User: The target is thiamine biosynthesis protein ThiS from Gammaproteobacteria.

Target sequence: MQLIVNDEALELDKPMSVAEFIQWFKQEGNFAIAVNMEFVPRSLYGETLLREGDRVEIVLPMQGG

Starting antibody Fv: VH: QVQLVQSGAEVKKPGSSVKVSCKASGGSFSYSTISWVRQAPGQGLEWMGWILSSYNITNYAQKFQGRVIITADESSNTAYMELNSLKSEDTAVYYCAKHDYPYSPDPYDPDSEYIIIWGQGTMVTVSS VL: DIVLTQTPLSLPVSLGDQASISCRSSQSVSYSNGNISPHWYLQKPGQSPKLLIYKVSRLASGVPDRFSGSGSGTDFTLKISRVEAEDLGVYFCSQQKTVLHETFGAGTKLELK

In silico complex, binder last:
């Protein structure tokens, strides 16, 4: 299964939820996740399934103002 | 009905700073972005940046990095945009806009409605 | 970055005319949930912009059905079937490739001949 993560292709070995993807990707710290231009509330990470070709954006706090 | 009410017009000297407020009434900032957009007299719209206040995550247009600070206070439902080192070219109407995209676990849900509400605008005049 | 090109920049009309405004994007953006943008706004004189059309073709609440949006790929169009006085003003399209950037077209001024 292929995703586009921050505009780069990424191959997964199995289908995943957003929660599973975050753990597999080892993303830490303060961030937000958008799937296909829609921000996913953190409370919905476990029930939001990623699909073939989804655009996932991992958004981090900006450095500097 | 959500409304965005911005602070009043300001006249500033070059080199000073301005901080414009944008208060949401009838709603909250949760899972919404608050964007700031300016419009110089007789010109088009120029995006400055946004904040996702629930997570305190900001993003700024490259042109404004280093001069703009966007913040939010969820307890008062108010967002702020501060622009530093003002120049005469910064004379514009400054708008806030709240983007409410109801998240749906089914991204193909045809009943999802985008709601984008703009504040009334704040005129900032920079002159010597 | 996406560049949006609107044509025409000025569109003189008589009331009752059909009007057509183009927005051309420098990049095509595809999402698994279909068309996410562009959006179209109307800014009437002395007012803030107001959303007319989102996701290419969906009318915002309260927008009359004489407005329509269409397009795909890089080419998008807003049409007004019968221009009314309340429709005069500047029309902007907007588009995003990512949640990090939003781009506006330069605007199209719809005005009386």
């Amino acid at each position: 299964m292929q995703l586009i993560v921050n505009d780069e292709a990424l191959e997964l070995d199995k289908p995943m939820s957003v929660a599973e993807f975050i753990q597999w990707f080892k993303q830490e710290g303060n961030f937000a996740i958008a799937v296909n231009m829609e921000f996913v509330p953190r409370s919905l990470y476990g029930e939001t399934l990623l699909r073939e070709g989804d655009r996932v954006e991992i958004v981090l706090p900006m450095q500097g103002g | 009905q959500v409304q965005l009410v911005q602070s009043g017009a300001e006249v500033k000297k070059p080199g000073s700073s301005v901080k414009v407020s944008c208060k949401a009434s009838g709603g909250s900032f949760s899972y919404s972005t608050i964007s700031w957009v300016r419009q110089a007299p007789g010109q088009g719209l120029e995006w400055m940046g946004w904040i996702l206040s629930s997570y305190n995550i900001t993003n700024y247009a490259q042109k404004f990095q280093g001069r703009v600070i966007i913040t939010a206070d969820e307890s008062s439902n108010t967002a702020y945009m501060e622009l530093n080192s003002l120049k005469s070219e910064d004379t514009a109407v400054y708008y806030c806009a709240k983007h409410d995209y109801p998240y749906s676990p089914d991204p193909y849900d045809p009943d999802s409605e985008y709601i984008i509400i703009w504040g009334q605008g704040t005129m900032v005049t920079v002159s010597s | 970055d996406i560049v949006l090109t609107q044509t025409p920049l000025s569109l003189p009309v008589s009331l009752g005319d059909q009007a057509s405004i183009s927005c051309r994007s420098s990049q095509s953006v595809s999402y698994s949930n279909g068309n996410i943008s562009p959006h179209w706004y109307l800014q009437k004189p002395g007012q803030s912009p107001k959303l007319l059309i989102y996701k290419v073709s969906r009318l915002a609440s309260g927008v009359p059905d004489r407005f329509s949006g269409s397009g795909s790929g890089t080419d998008f169009t807003l049409k007004i079937s019968r221009v009314e006085a309340e429709d005069l003003g500047v029309y902007f399209c907007s588009q995003q490739k990512t949640v990090l950037h939003e781009t506006f077209g330069a605007g199209t001024k719809l005005e009386l001949k």

Advisor: All structures and binding effects described here are computed predictions, not laboratory measurements.

User: Numbering each chain sequentially, what does heavy-chain p.Ile57Val/p.Tyr114Gly with light-chain p.Tyr31Val do?

Advisor: It is predicted to destabilize the complex. Originally, heavy-chain Ile57 in CDR-H2 rests against target Phe31, Ala32 and Pro61, and light-chain Tyr31 against target Asn36, Met37 and Arg55. Smaller side chains may cover these patches poorly, but the mutant cannot be placed reliably.

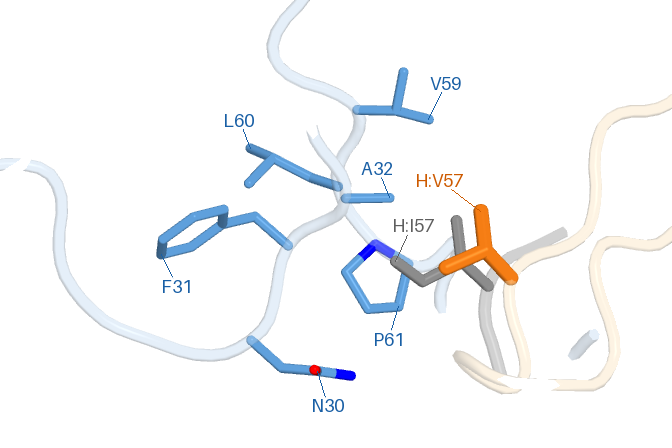
Heavy-chain p.Ile57Val near target Phe31, Ala32 and Pro61, with the old side chain gray, the new orange and the target blue. Dashes in these pictures mark polar contacts in a single prediction; the discussion ignores those that don't recur across predictions.

User: And heavy-chain p.Tyr31Lys/p.Tyr55Trp with light-chain p.Thr98Gln?

Advisor: The modelled interface deteriorates. Beforehand, heavy-chain Tyr31 touches target Pro41, heavy-chain Tyr55 hydrogen-bonds to target Arg42's backbone, and light-chain Thr98 meets target Glu57. The new arrangement is too uncertain to reveal a cause.

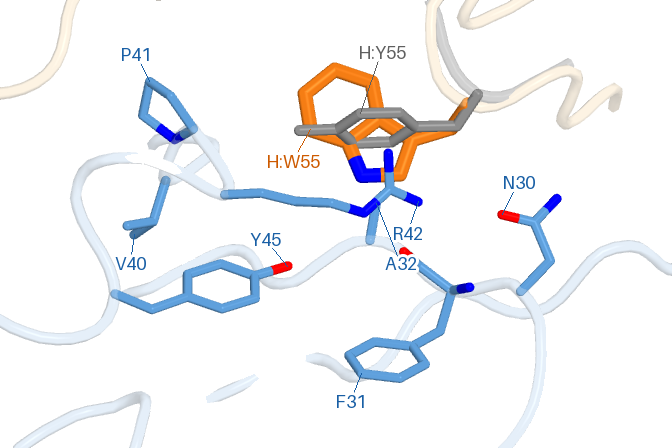
Heavy-chain p.Tyr55Trp near target Asn30, Ala32 and Arg42.

User: What about heavy-chain p.Leu52Ser/p.Tyr55His/p.Tyr101Arg?

Advisor: This is predicted to destabilize the complex greatly. Serine may forfeit the hydrophobic contact between heavy-chain Leu52 and target Phe39, though no dependable structure shows this.

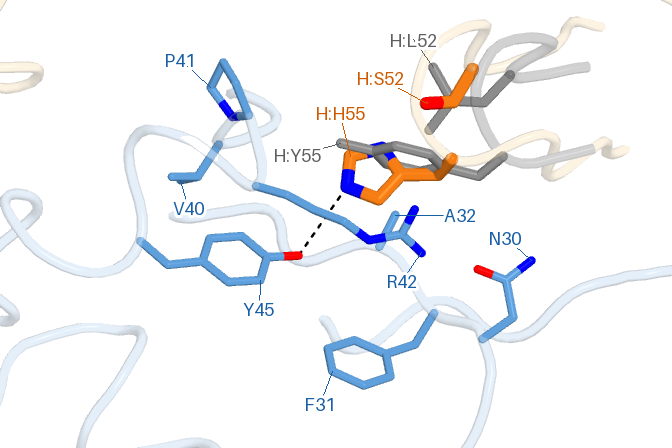
Heavy-chain p.Leu52Ser/p.Tyr55His near target Ala32, Pro41 and Arg42.

User: Heavy-chain p.Asn56Ser/p.Ile57Arg with light-chain p.Tyr31Lys?

Advisor: The modelled interface deteriorates sharply. The new arginine may suit the nonpolar patch around target Phe31 poorly, and the lysine may repel target Arg55, but the mutant's placement is unresolved.

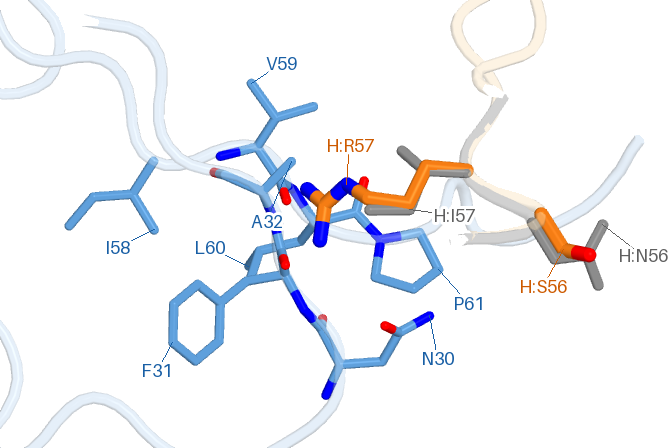
Heavy-chain p.Asn56Ser/p.Ile57Arg, overlaid on the earlier pose, near target Asn30, Phe31 and Pro61.

User: Heavy-chain p.Thr58Pro with light-chain p.Ser30Glu/p.Tyr31Ser?

Advisor: These edits are predicted to destabilize the complex. Both original light-chain residues contact target Arg55, whereas heavy-chain Thr58 only grazes the target. Losing the aromatic ring may matter, although the new contacts are uncertain.

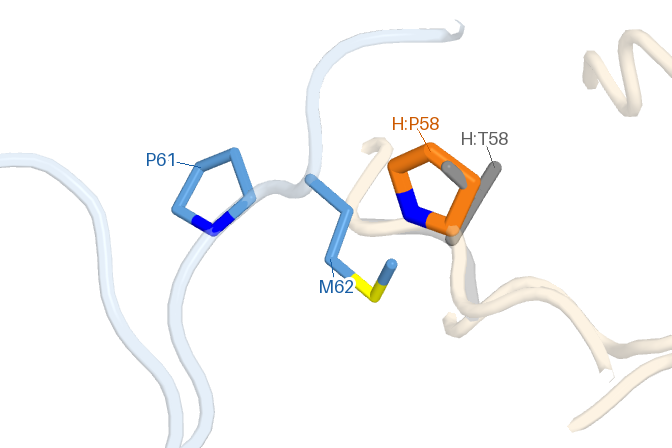
Heavy-chain p.Thr58Pro near target Pro61 and Met62.

User: How does heavy-chain p.Tyr103Phe/p.Tyr108Met with light-chain p.Tyr31Trp fare?

Advisor: The modelled interface holds about steady. Phenylalanine lacks the hydroxyl for a hydrogen bond to target Thr48 but retains the packing, and tryptophan still covers target Asn36, Met37 and Arg55. Aromatic replacements thus appear tolerable here. The methionine makes no lasting contact.

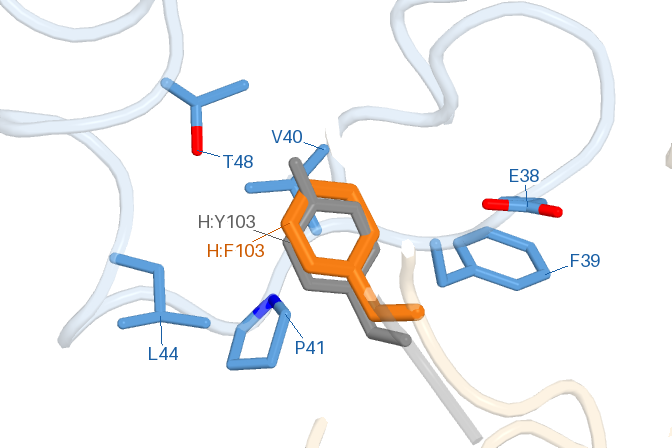
Heavy-chain p.Tyr103Phe near target Pro41, Leu44 and Thr48.

User: And heavy-chain p.Tyr55His/p.Ile57Phe with light-chain p.Ser32Thr?

Advisor: Predicted stability is essentially unchanged, so the starting Fv remains the best design so far. Histidine and threonine give up their predecessors' hydrogen bonds. Phenylalanine spreads onto target Val59 and Leu60, which, with new light-chain hydrogen bonds elsewhere, may compensate.

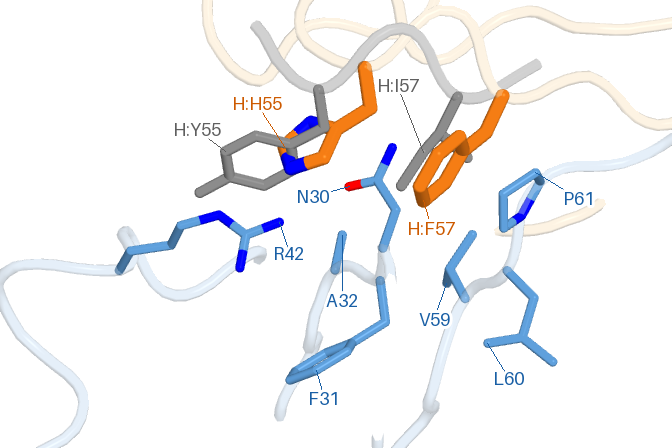
Heavy-chain p.Tyr55His/p.Ile57Phe near target Ala32, Val59 and Leu60.

User: What about heavy-chain p.His99Arg/p.Tyr108Arg with light-chain p.Gln96Ser?

Advisor: The modelled interface improves greatly, making this the best design so far, and all three edits carry forward. In CDR-H3, Arg99 forms a salt bridge with target Glu38, where histidine had no steady contact, and heavy-chain Tyr101 gains packing nearby. Arginine's reach and charge plausibly help, though no edit is isolated. Heavy-chain Arg108 sits near the similarly charged target Arg51, and the serine loosens contact with target Met37.

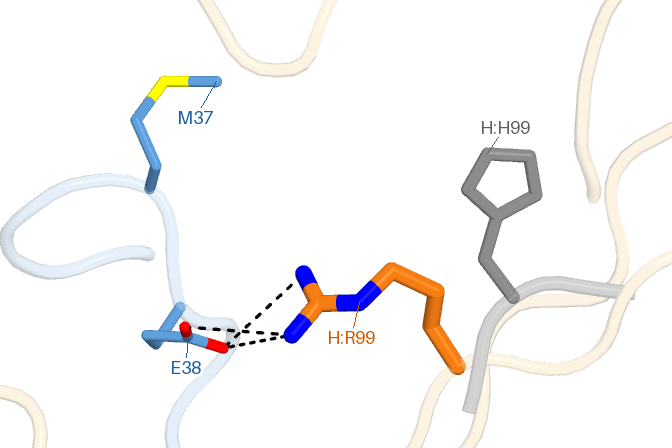
Heavy-chain p.His99Arg near target Met37 and Glu38.

User: Heavy-chain p.Trp50Val/p.Asp106Gln/p.Glu113Asn?

Advisor: Relative to the best design so far, this is predicted to destabilize the complex. Valine loses tryptophan's packing against target Phe39, and neutral glutamine loses aspartate's salt bridge with target Arg51. Heavy-chain Arg99's bridge also disappears.

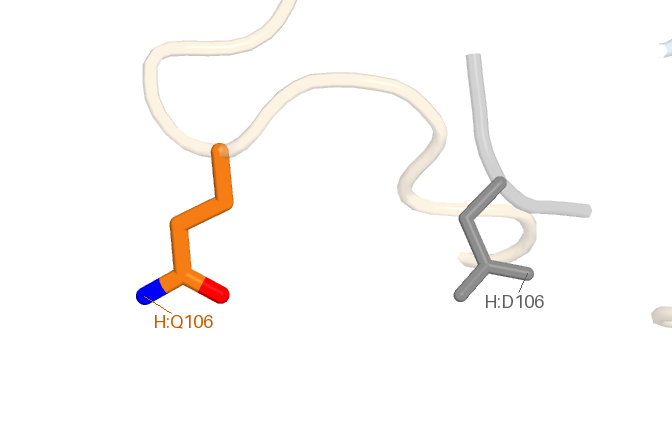
Heavy-chain p.Asp106Gln, with the old binder overlaid on the new pose and no target residue close enough to draw.

User: Heavy-chain p.Tyr31Glu/p.Ser54Asp/p.Tyr55Phe?

Advisor: Together these are predicted to stabilize the complex, and all carry forward into the best design so far. In CDR-H1, Glu31 keeps the contact with target Pro41 and adds a hydrogen bond to target Ser43. Heavy-chain Asp54 gains a backbone hydrogen bond to target Arg42, while heavy-chain Phe55 trades tyrosine's hydroxyl bond for packing against target Phe31. The added acids may complement that arginine's charge.

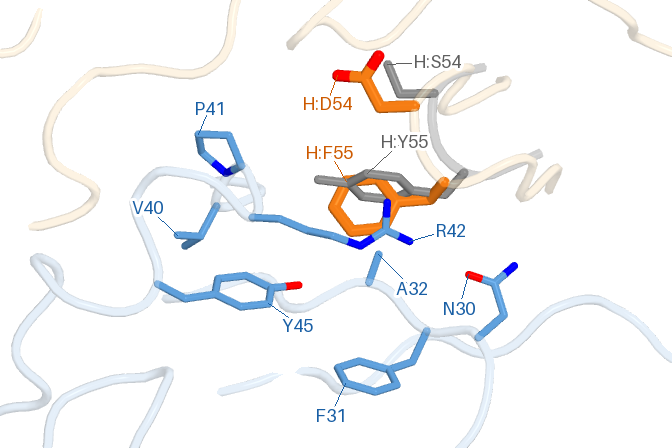
Heavy-chain p.Ser54Asp/p.Tyr55Phe near target Phe31, Ala32 and Arg42.

User: What does heavy-chain p.Ile57Leu/p.Pro105Leu with light-chain p.Val99Lys do?

Advisor: The modelled interface deteriorates severely. In CDR-L3, Val99 nestles against target Ala34, Met37 and Phe39, and its backbone hydrogen-bonds to target Glu57. Lysine merely brushes that glutamate, perhaps because its charge suits the hydrophobic patch poorly. Heavy-chain Leu105 also loses proline's contacts with target Val35, Glu38 and Thr48.

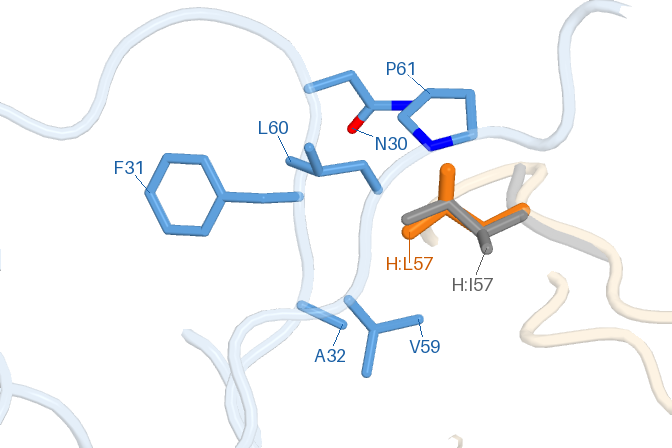
Heavy-chain p.Ile57Leu near target Phe31, Leu60 and Pro61.

User: And heavy-chain p.Phe55Tyr/p.Ile57Arg/p.Pro102Ile?

Advisor: This mutant is predicted to destabilize the complex strongly. The binder shifts, arginine leaves isoleucine's place against target Phe31 and Ala32, and heavy-chain Glu31 and Asp54 lose their hydrogen bonds. Each new residue gains hydrogen bonding, apparently too little to compensate.

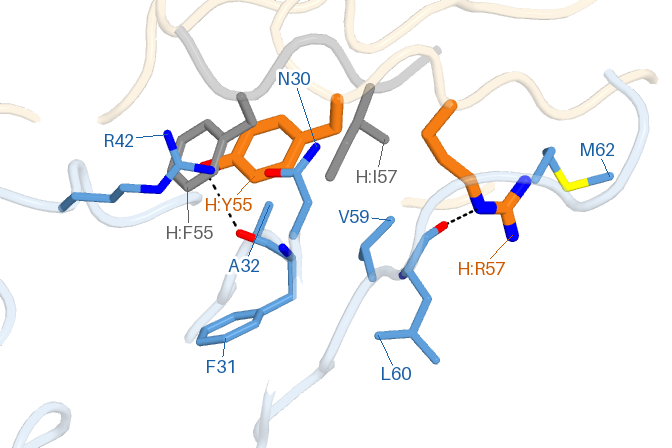
Heavy-chain p.Phe55Tyr/p.Ile57Arg near target Phe31, Arg42 and Leu60.

User: Heavy-chain p.Leu52Asn/p.Arg99Gln/p.Asp106Glu?

Advisor: Here the modelled interface deteriorates greatly. Asparagine scarcely reaches target Phe39, and the salt bridges to target Glu38 and Arg51 vanish, although heavy-chain Arg108 gains one with target Asp54. Heavy-chain Glu106 is still acidic, suggesting that geometry matters alongside charge.

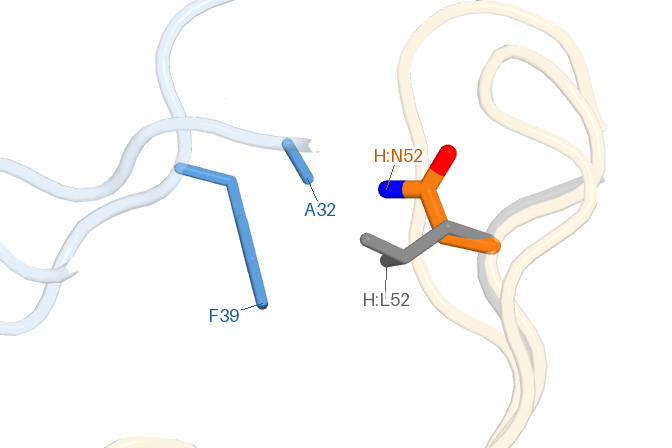
Heavy-chain p.Leu52Asn near target Ala32 and Phe39.

User: Heavy-chain p.Phe55Tyr/p.Tyr101Leu with light-chain p.Tyr31Asn?

Advisor: The combination is predicted to destabilize the complex. The restored tyrosine regains its hydrogen bond but loses target Phe31, while asparagine exchanges packing on target Arg55 for a hydrogen bond to target Asn36. Leucine preserves the contacts with target Phe39 and Pro41. The polar gains may not repay the lost packing.

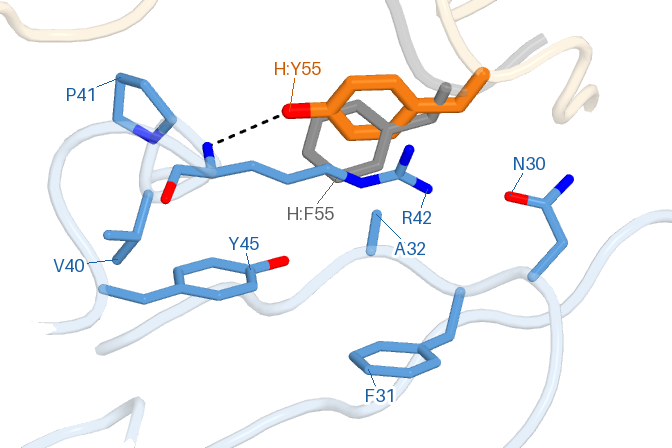
Heavy-chain p.Phe55Tyr near target Phe31, Ala32 and Arg42.

User: Heavy-chain p.Ile57Leu/p.Pro105Lys with light-chain p.Ile36Leu?

Advisor: The modelled interface deteriorates. Lysine abandons proline's packing and only skims target Glu47, and heavy-chain Leu57 misses target Leu60. Light-chain Leu36 keeps the same partners, so the heavy-chain edits seem likelier causes.

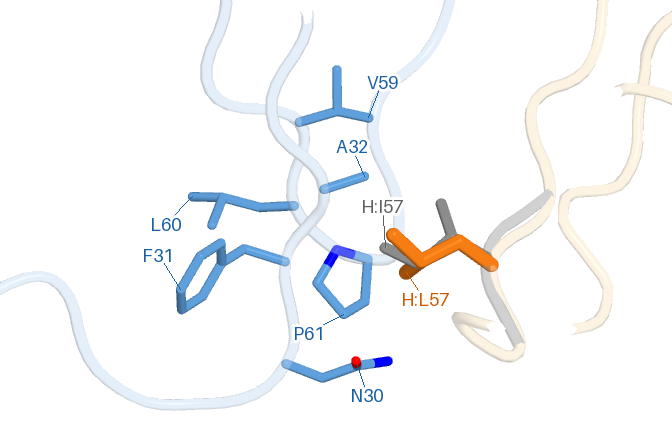
Heavy-chain p.Ile57Leu near target Ala32, Leu60 and Pro61.

User: Which design is best overall?

Advisor: The predictions favor heavy-chain p.Tyr31Glu/p.Ser54Asp/p.Tyr55Phe/p.His99Arg/p.Tyr108Arg with light-chain p.Gln96Ser. Its interface is confidently modelled and improves greatly on the start.

Its sequence: VH: QVQLVQSGAEVKKPGSSVKVSCKASGGSFSESTISWVRQAPGQGLEWMGWILSDFNITNYAQKFQGRVIITADESSNTAYMELNSLKSEDTAVYYCAKRDYPYSPDPRDPDSEYIIIWGQGTMVTVSS VL: DIVLTQTPLSLPVSLGDQASISCRSSQSVSYSNGNISPHWYLQKPGQSPKLLIYKVSRLASGVPDRFSGSGSGTDFTLKISRVEAEDLGVYFCSQSKTVLHETFGAGTKLELK

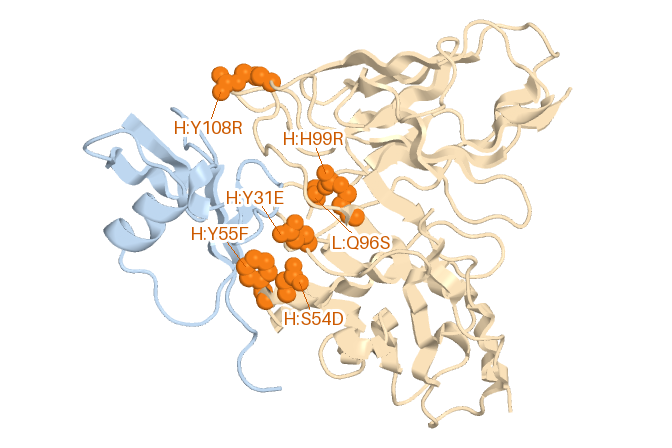
The whole final complex, with the target pale blue, the binder pale orange and the changed side chains as orange spheres.

User: What does this target want from a binder?

Advisor: The predictions favor hydrophobic packing flanked by matched charges, though the grouped edits make each preference an inference. Heavy-chain Trp50 and Leu52 and light-chain Val99 supply nonpolar cover for target Phe39, as heavy-chain Phe55 and Ile57 do for target Phe31 and Ala32. Proline suits heavy-chain position 105, and an aromatic ring light-chain position 31.

Around that packing, the predictions favor heavy-chain Arg99 opposite target Glu38, heavy-chain Asp106 opposite target Arg51, and acids at heavy-chain positions 31 and 54 near target Ser43 and Arg42. They disfavor shrinking the hydrophobic anchors, breaking those salt bridges, or placing positive charge at heavy-chain positions 57 and 105 or light-chain position 99.